Biochemist: The target is the DUF732 domain-containing protein from the Mycobacterium ulcerans group.

Target sequence: MPTHDAFLVALGKAGITYPDAARAIAAAKWICQQVNNGTQTVDVVKQVQSSNSGLQEDGAAKFTAIAANAYCPAILSGHGANPPG

Starting binder: SPNLMTKEELYKENLELIEDIKEVAGLSDKTVDRIRKKLKKIIEKNPDKSVKEISFIFAKALDEELEKVFPTGKKGWFQN

In silico complex, binder last:
């Protein structure tokens, strides 16, 4: 899937490692579920960090931003963000 | 349209996620079926929990099952 590949590449560029692709993708979609259900982004970042003790706060924030950008359509709901074909 | 997801929508989204990771990671049909049954039991055993609470329990259950398939000896979704 192109979306999954682009997401994993973005993590690599940000210096974020993960135990496997499946877990990275599952975490990213879980993040989007929390944001879409009204959890504030700062609280989502804190939960990502607390669930992953080897990840610093900056890494958790970067992961959350990359995940939301890849999987949360609400982030891309601005006009002209998806030009017609 | 609702601004909050229902438990049925959450379950369906997690089934689709399992199919995506099956393809990405090469999970067997037996593994996928086992995870699906575990998610169904979580809903059945927790009728009073919110969608947010169930979402977290699903995520934990999926992480546990993936560790069995990809035994890294590490915990968490990232580098440990």
């Amino acid at each position: 899937m192109p979306t999954h590949d682009a997401f994993l590449v973005a993590l690599g560029k940000a210096g974020i490692t993960y135990p496997d692709a499946a877990r990275a993708i599952a975490a990213a979609k879980w993040i989007c579920q929390q944001v879409n259900n009204g959890t504030q982004t700062v609280d989502v970042v804190k939960q990502v960090q607390s669930s992953n003790s080897g990840l610093q706060e900056d890494g958790a924030a970067k992961f959350t931003a990359i995940a939301a950008n890849a999987y949360c359509p609400a982030i891309l709901s601005g006009h002209g963000a998806n030009p017609p074909g | 349209s609702p601004n909050l997801m229902t438990k049925e929508e959450l379950y369906k989204e997690n089934l689709e996620l399992i199919e995506d990771i099956k393809e990405v990671a090469g999970l067997s049909d037996k593994t996928v079926d086992r995870i699906r049954k575990k998610l169904k039991k979580i809903i059945e055993k927790n009728p009073d929990k919110s969608v947010k609470e169930i979402s977290f329990i699903f995520a934990k259950a999926l992480d546990e099952e993936l560790e069995k398939v990809f035994p890294t000896g590490k915990k968490g979704w990232f580098q440990n």

Structural biologist: All structures here are computer models, and their binding effects are predicted rather than measured.

Biochemist: The binder's loop residue W77 rests against the target's A27 and N52. Would W77->F tighten or loosen the grip?

Structural biologist: Neither, the prediction suggests. Phenylalanine keeps the backbone hydrogen bond to N52 and also reaches target residues including Y18, R23 and F63. Either aromatic ring seems adequate.

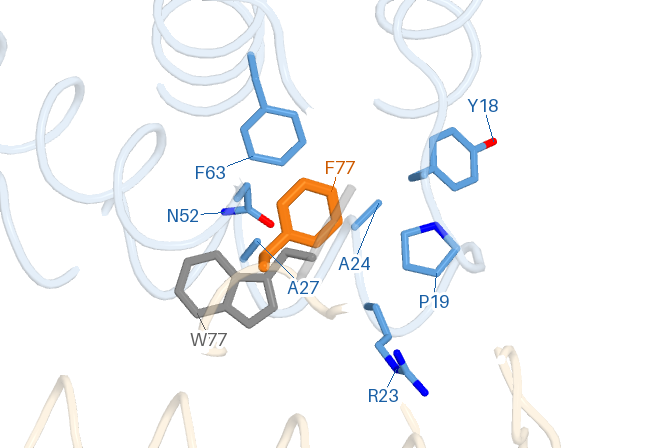
W77->F with the target's Y18, R23, A27, N52 and F63; the old side chain is gray, the new one orange and target residues blue. The close-ups each come from a single predicted structure, whose polar contacts are dashed; the text goes by what most predictions agree on, which may be fewer bonds.

Biochemist: The binder's L10, in helix 1, leans on the target's Q33. What happens with L10->E?

Structural biologist: Predicted binding stays about level. Glutamate only grazes Q33. The binder's N14 gains a hydrogen bond to Q33 while its S55 and W77 lose theirs to the target's W30 and N52, perhaps an even trade.

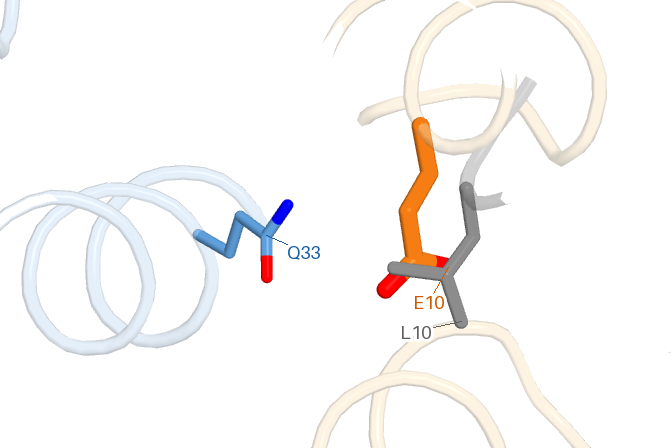
L10->E beside the target's Q33.

Biochemist: The binder's N14 just brushes the target's Q33. Is the N14->K variant worse than the baseline, our best design so far?

Structural biologist: Yes, it is predicted to be far worse, with no reliable placement on the target. A long, charged lysine may not fit here.

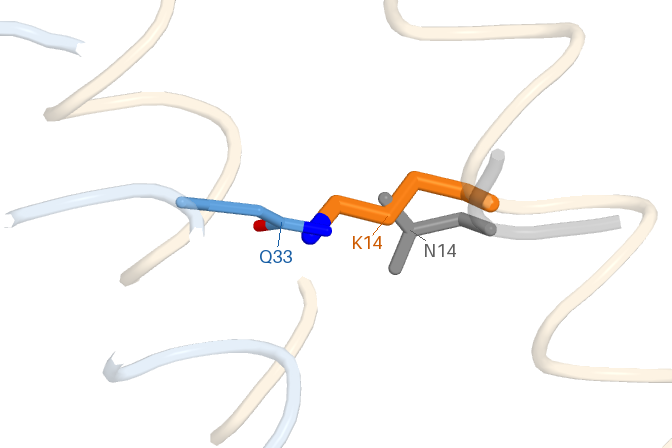
N14->K overlaid on the earlier pose, near the target's Q33.

Biochemist: Back at the binder's L10, against the target's Q33, would L10->V strengthen or weaken the hold?

Structural biologist: Probably neither, by the model. Valine lightly contacts the target's Q33 and N37, and the binder's S55 loses its bond to the target's W30. Leucine's full length seems dispensable.

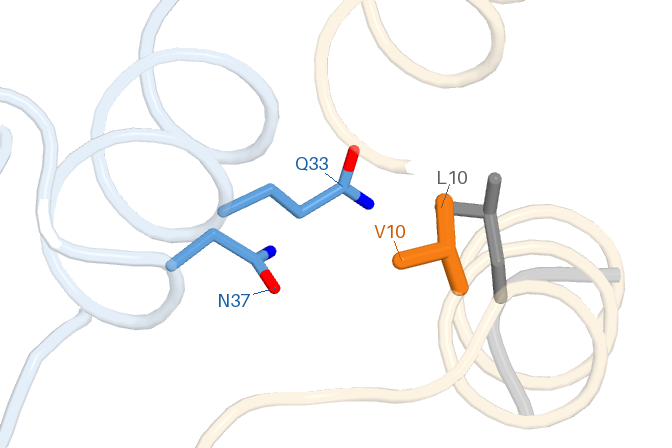
L10->V with the target's Q33 and N37.

Biochemist: In helix 3, the binder's L62 covers the target's A26. What does L62->A do?

Structural biologist: Binding is expected to deteriorate, and the modelled arrangement becomes uncertain. Alanine is presumably too short to cover that small hydrophobic residue.

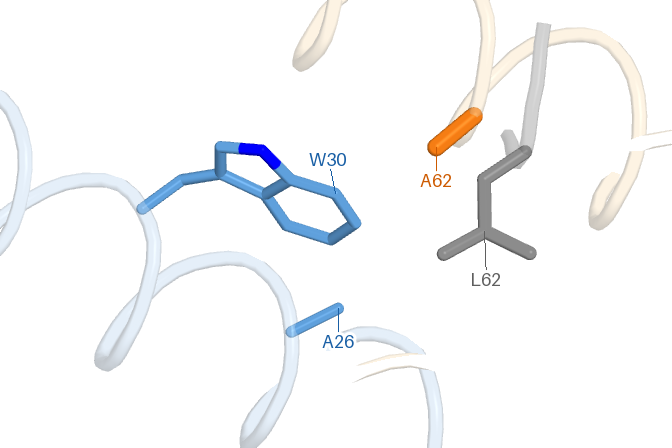
L62->A near the target's A26 and W30.

Biochemist: The binder's D20 sits against the target's H4. Does D20->E bind worse than the baseline?

Structural biologist: No, it is computed to be about equivalent. The longer acid hydrogen-bonds to H4 and forms a salt bridge with the target's K29. Exposed polar pairs often add little, since water competes for them.

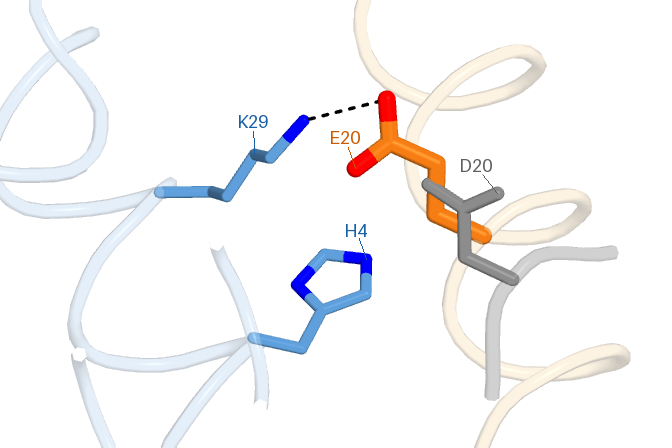
D20->E with the target's H4 and K29.

Biochemist: The binder's loop residue F78 skims the target's N52. Would F78->W tighten or loosen things?

Structural biologist: Likely neither, in the prediction. Tryptophan reaches the target's A27, V48, N52 and F63, but more contact evidently need not mean a better fit. The baseline is still the starting design.

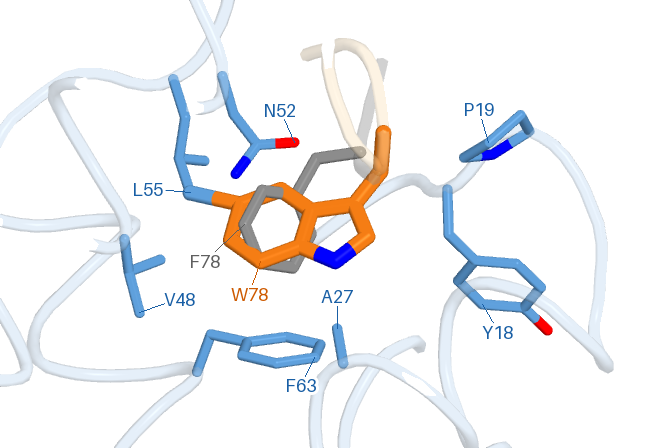
F78->W among the target's A27, V48, N52 and F63.

Biochemist: The binder's A59, in helix 3, touches the target's W30. What happens with A59->F?

Structural biologist: Predicted binding improves, and this becomes the baseline. The ring spans the target's A26, A27 and W30, plausibly filling hydrophobic space that alanine leaves empty. The binder's F78 also settles against the target's I16 and Y18.

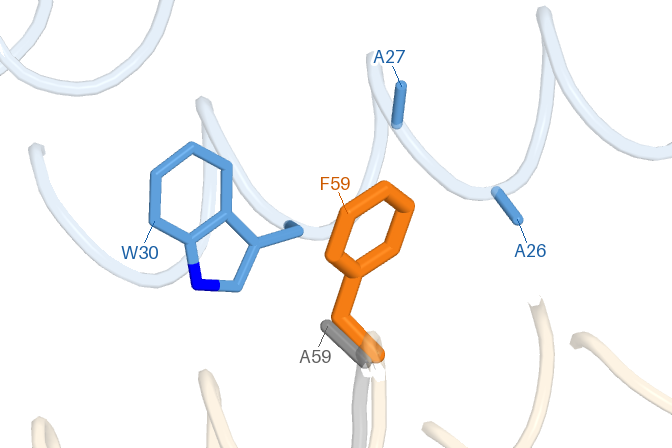
A59->F against the target's A26, A27 and W30.

Biochemist: The binder's Q79 pairs backbone to backbone with the target's T17 and contacts its G54. Is Q79->T worse than the new baseline?

Structural biologist: No, the two are predicted to be comparable, so Q79 stays. Threonine keeps both interactions and adds a hydrogen bond to T17. The backbone pairing may matter more than the side chain.

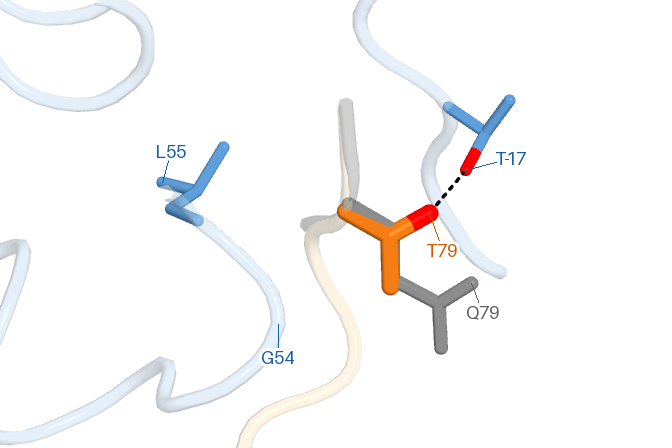
Q79->T with the target's T17, G54 and L55.

Biochemist: The binder's L17, in helix 1, lies against the target's A26 and K29. Would L17->R firm up or loosen the grip?

Structural biologist: Loosen it greatly, says the prediction, which finds no convincing bound arrangement. Arginine would probably put positive charge beside K29 while sacrificing hydrophobic packing.

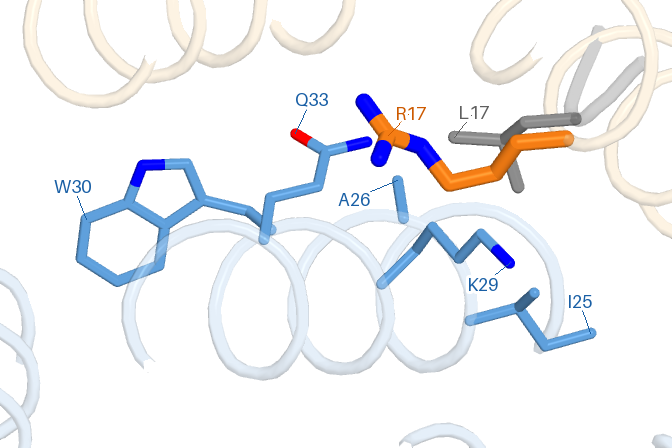
L17->R overlaid on the earlier pose, near the target's A26 and K29.

Biochemist: The binder's F78 now nestles among the target's I16, Y18, A24, A27, L55 and F63, its backbone bonded to N52. What follows from F78->L?

Structural biologist: Modelled binding improves, so the mutation joins F59 in the baseline. Leucine keeps the backbone bond and contacts N52 and F63, while the binder's G76 and W77 engage the target's R23. Since tryptophan brings no gain on the earlier baseline, a smaller side chain may let the loop seat better.

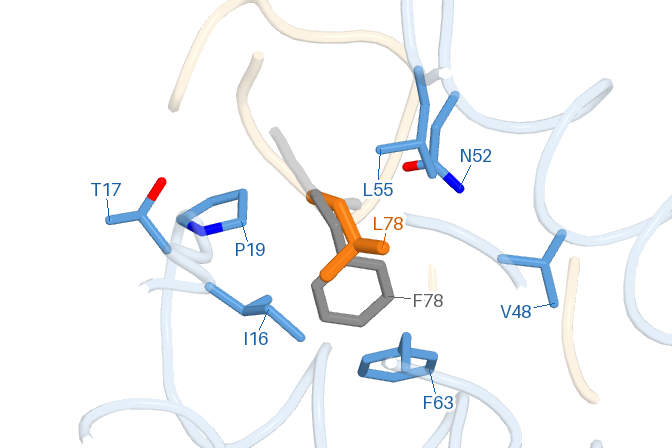
F78->L with the target's I16, N52, L55 and F63.

Biochemist: The binder's L10 still meets the target's Q33. Is L10->A worse than the baseline?

Structural biologist: Yes, it is predicted to be worse. Alanine hardly reaches Q33, but the same holds for the tolerated glutamate and valine. Some minimum bulk may be needed, although the baseline has also changed since those steps.

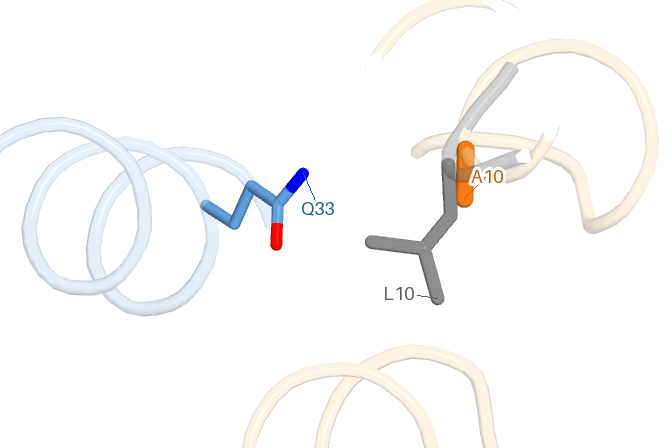
L10->A beside the target's Q33.

Biochemist: The binder's N14 now hydrogen-bonds to the target's Q33. Would N14->H tighten or loosen the hold?

Structural biologist: Loosen it sharply, according to the model. Histidine loses that bond and only skirts Q33 and the target's W30, while the binder's L10 slips off Q33. Taken with lysine, this suggests little room for anything larger than asparagine.

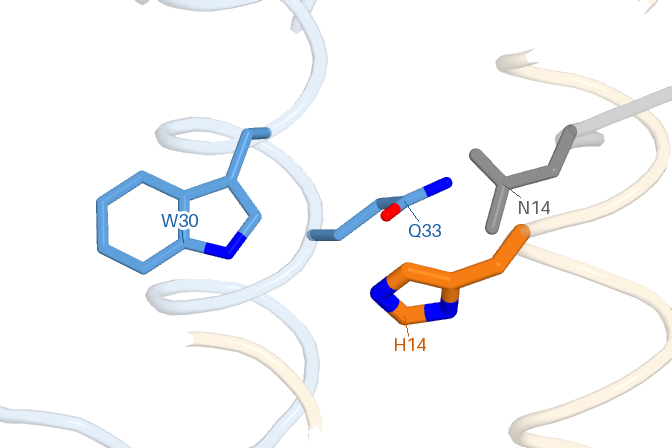
N14->H near the target's W30 and Q33.

Biochemist: The binder's E67, in helix 3, forms a salt bridge with the target's R23. What happens with E67->K?

Structural biologist: Predicted binding deteriorates badly. Lysine still lies against R23, so attraction presumably turns into repulsion. The binder's G76 also loses its backbone bond to that arginine.

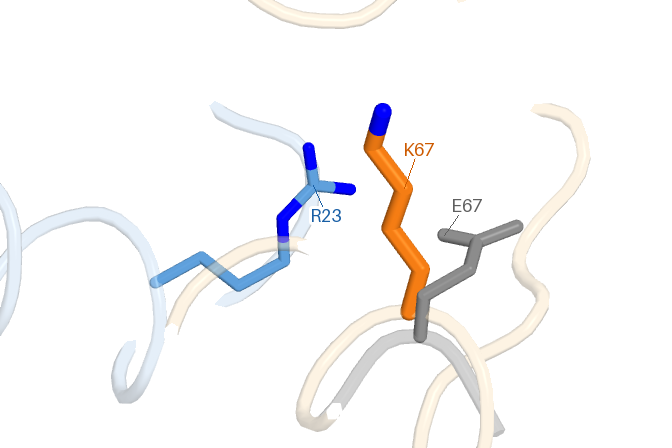
E67->K beside the target's R23.

Biochemist: Next door, the binder's L66 presses on the target's A22 and R23. Is L66->S worse than the baseline?

Structural biologist: Yes, much worse in the prediction. Serine hydrogen-bonds to the target's D20 and R23 but gives up A22, and the binder's L62 loses the target's A26. The polar bonds apparently cannot replace the hydrophobic cover.

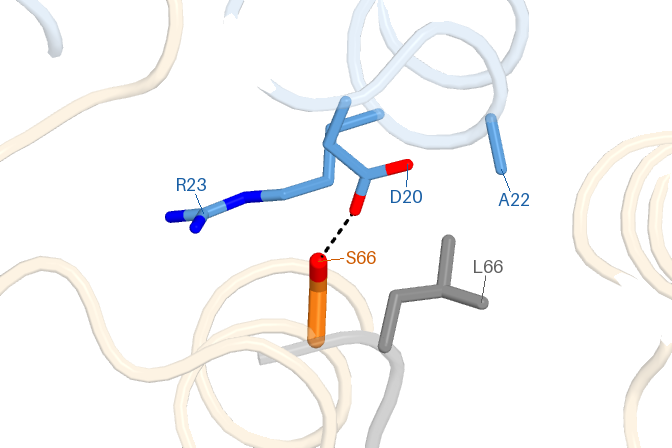
L66->S with the target's D20, A22 and R23.

Biochemist: The binder's loop residue F70 makes only glancing contact with the target's D20. Would F70->H tighten or loosen the grip?

Structural biologist: Tighten it, by the prediction, and it enters the baseline. Histidine is just as marginal a contact, so its own interactions don't explain the gain. The effect may be indirect: the backbones of the binder's K74 and K75 now bond to the target's R23, and K74 meets the target's P19.

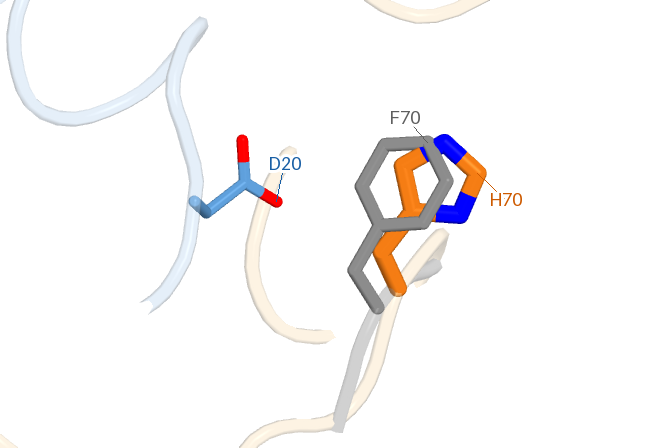
F70->H near the target's D20.

Biochemist: The binder's F56, in helix 3, rests on the target's W30. How does binding respond to F56->K?

Structural biologist: It is expected to weaken. Lysine leaves W30 and hydrogen-bonds to the target's Q47, while the binder's W77 loses the target's V48 and F63. The ring probably supports a hydrophobic cluster that lysine cannot.

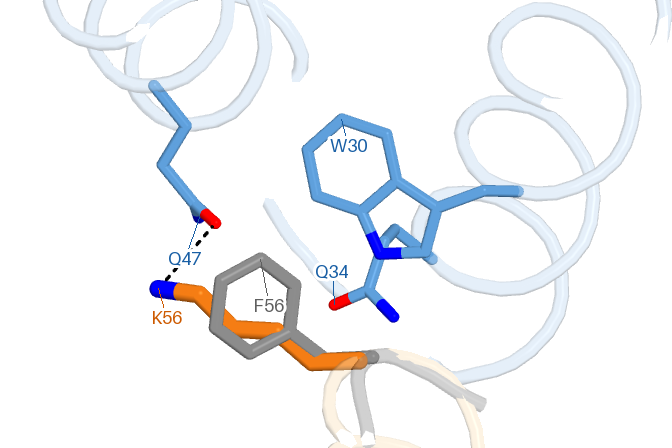
F56->K with the target's W30, Q34 and Q47.

Biochemist: The binder's loop residue T72 touches the target's P19 and hydrogen-bonds to its R23. Is T72->A worse than the baseline?

Structural biologist: No, predicted binding is much the same, and T72 stays. Alanine scarcely reaches R23, and the binder's K74 and K75 lose their bonds to it, but K75 pairs with the backbone of the target's S53. The loop may have alternative ways to sit, which cautions against crediting those R23 bonds alone for the histidine's benefit.

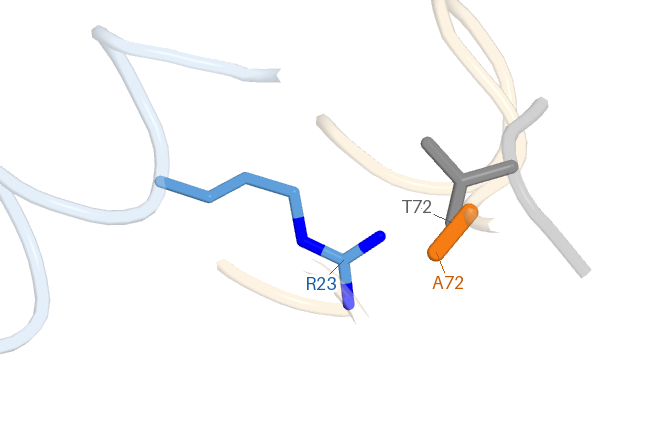
T72->A near the target's R23, with the old binder overlaid on the new pose.

Biochemist: Which design is best overall?

Structural biologist: The one carrying A59->F, F78->L and F70->H. It is predicted to bind far better than the start, with a confidently modelled interface.

Final binder: SPNLMTKEELYKENLELIEDIKEVAGLSDKTVDRIRKKLKKIIEKNPDKSVKEISFIFFKALDEELEKVHPTGKKGWLQN

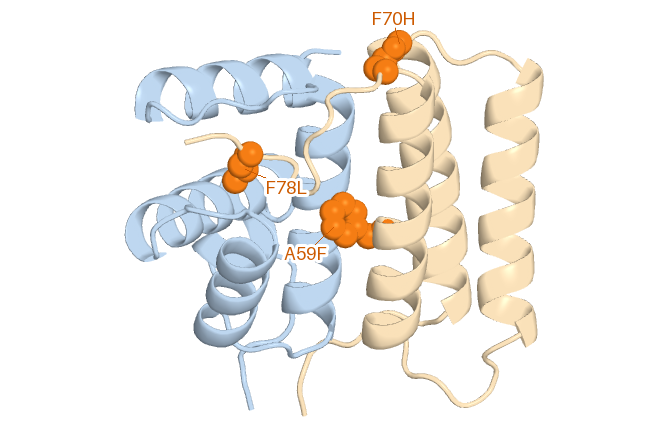
The final complex, with the target pale blue, the binder pale orange and side chains that differ from the start as orange spheres.

Biochemist: What does this target want from a binder?

Structural biologist: The predictions favor hydrophobic cover along the target's helical face from A22 to W30, supplied by the binder's leucines at 17, 62 and 66 and phenylalanines at 56 and 59. The target's R23 calls for acidic partners, here the binder's D63 and E67. The target's Q33 suits a compact hydrogen-bonding asparagine at binder position 14, with something larger than alanine at 10.

In the binder's tail, they favor an aromatic at 77 and leucine at 78 against the target's N52 and F63, with histidine rather than phenylalanine at 70. Binder positions 20, 72 and 79 look more forgiving.

They argue against positive charge facing the target's R23 or K29, extra bulk at binder position 14, and shrinking the central hydrophobic side chains or making them polar, even in exchange for new hydrogen bonds.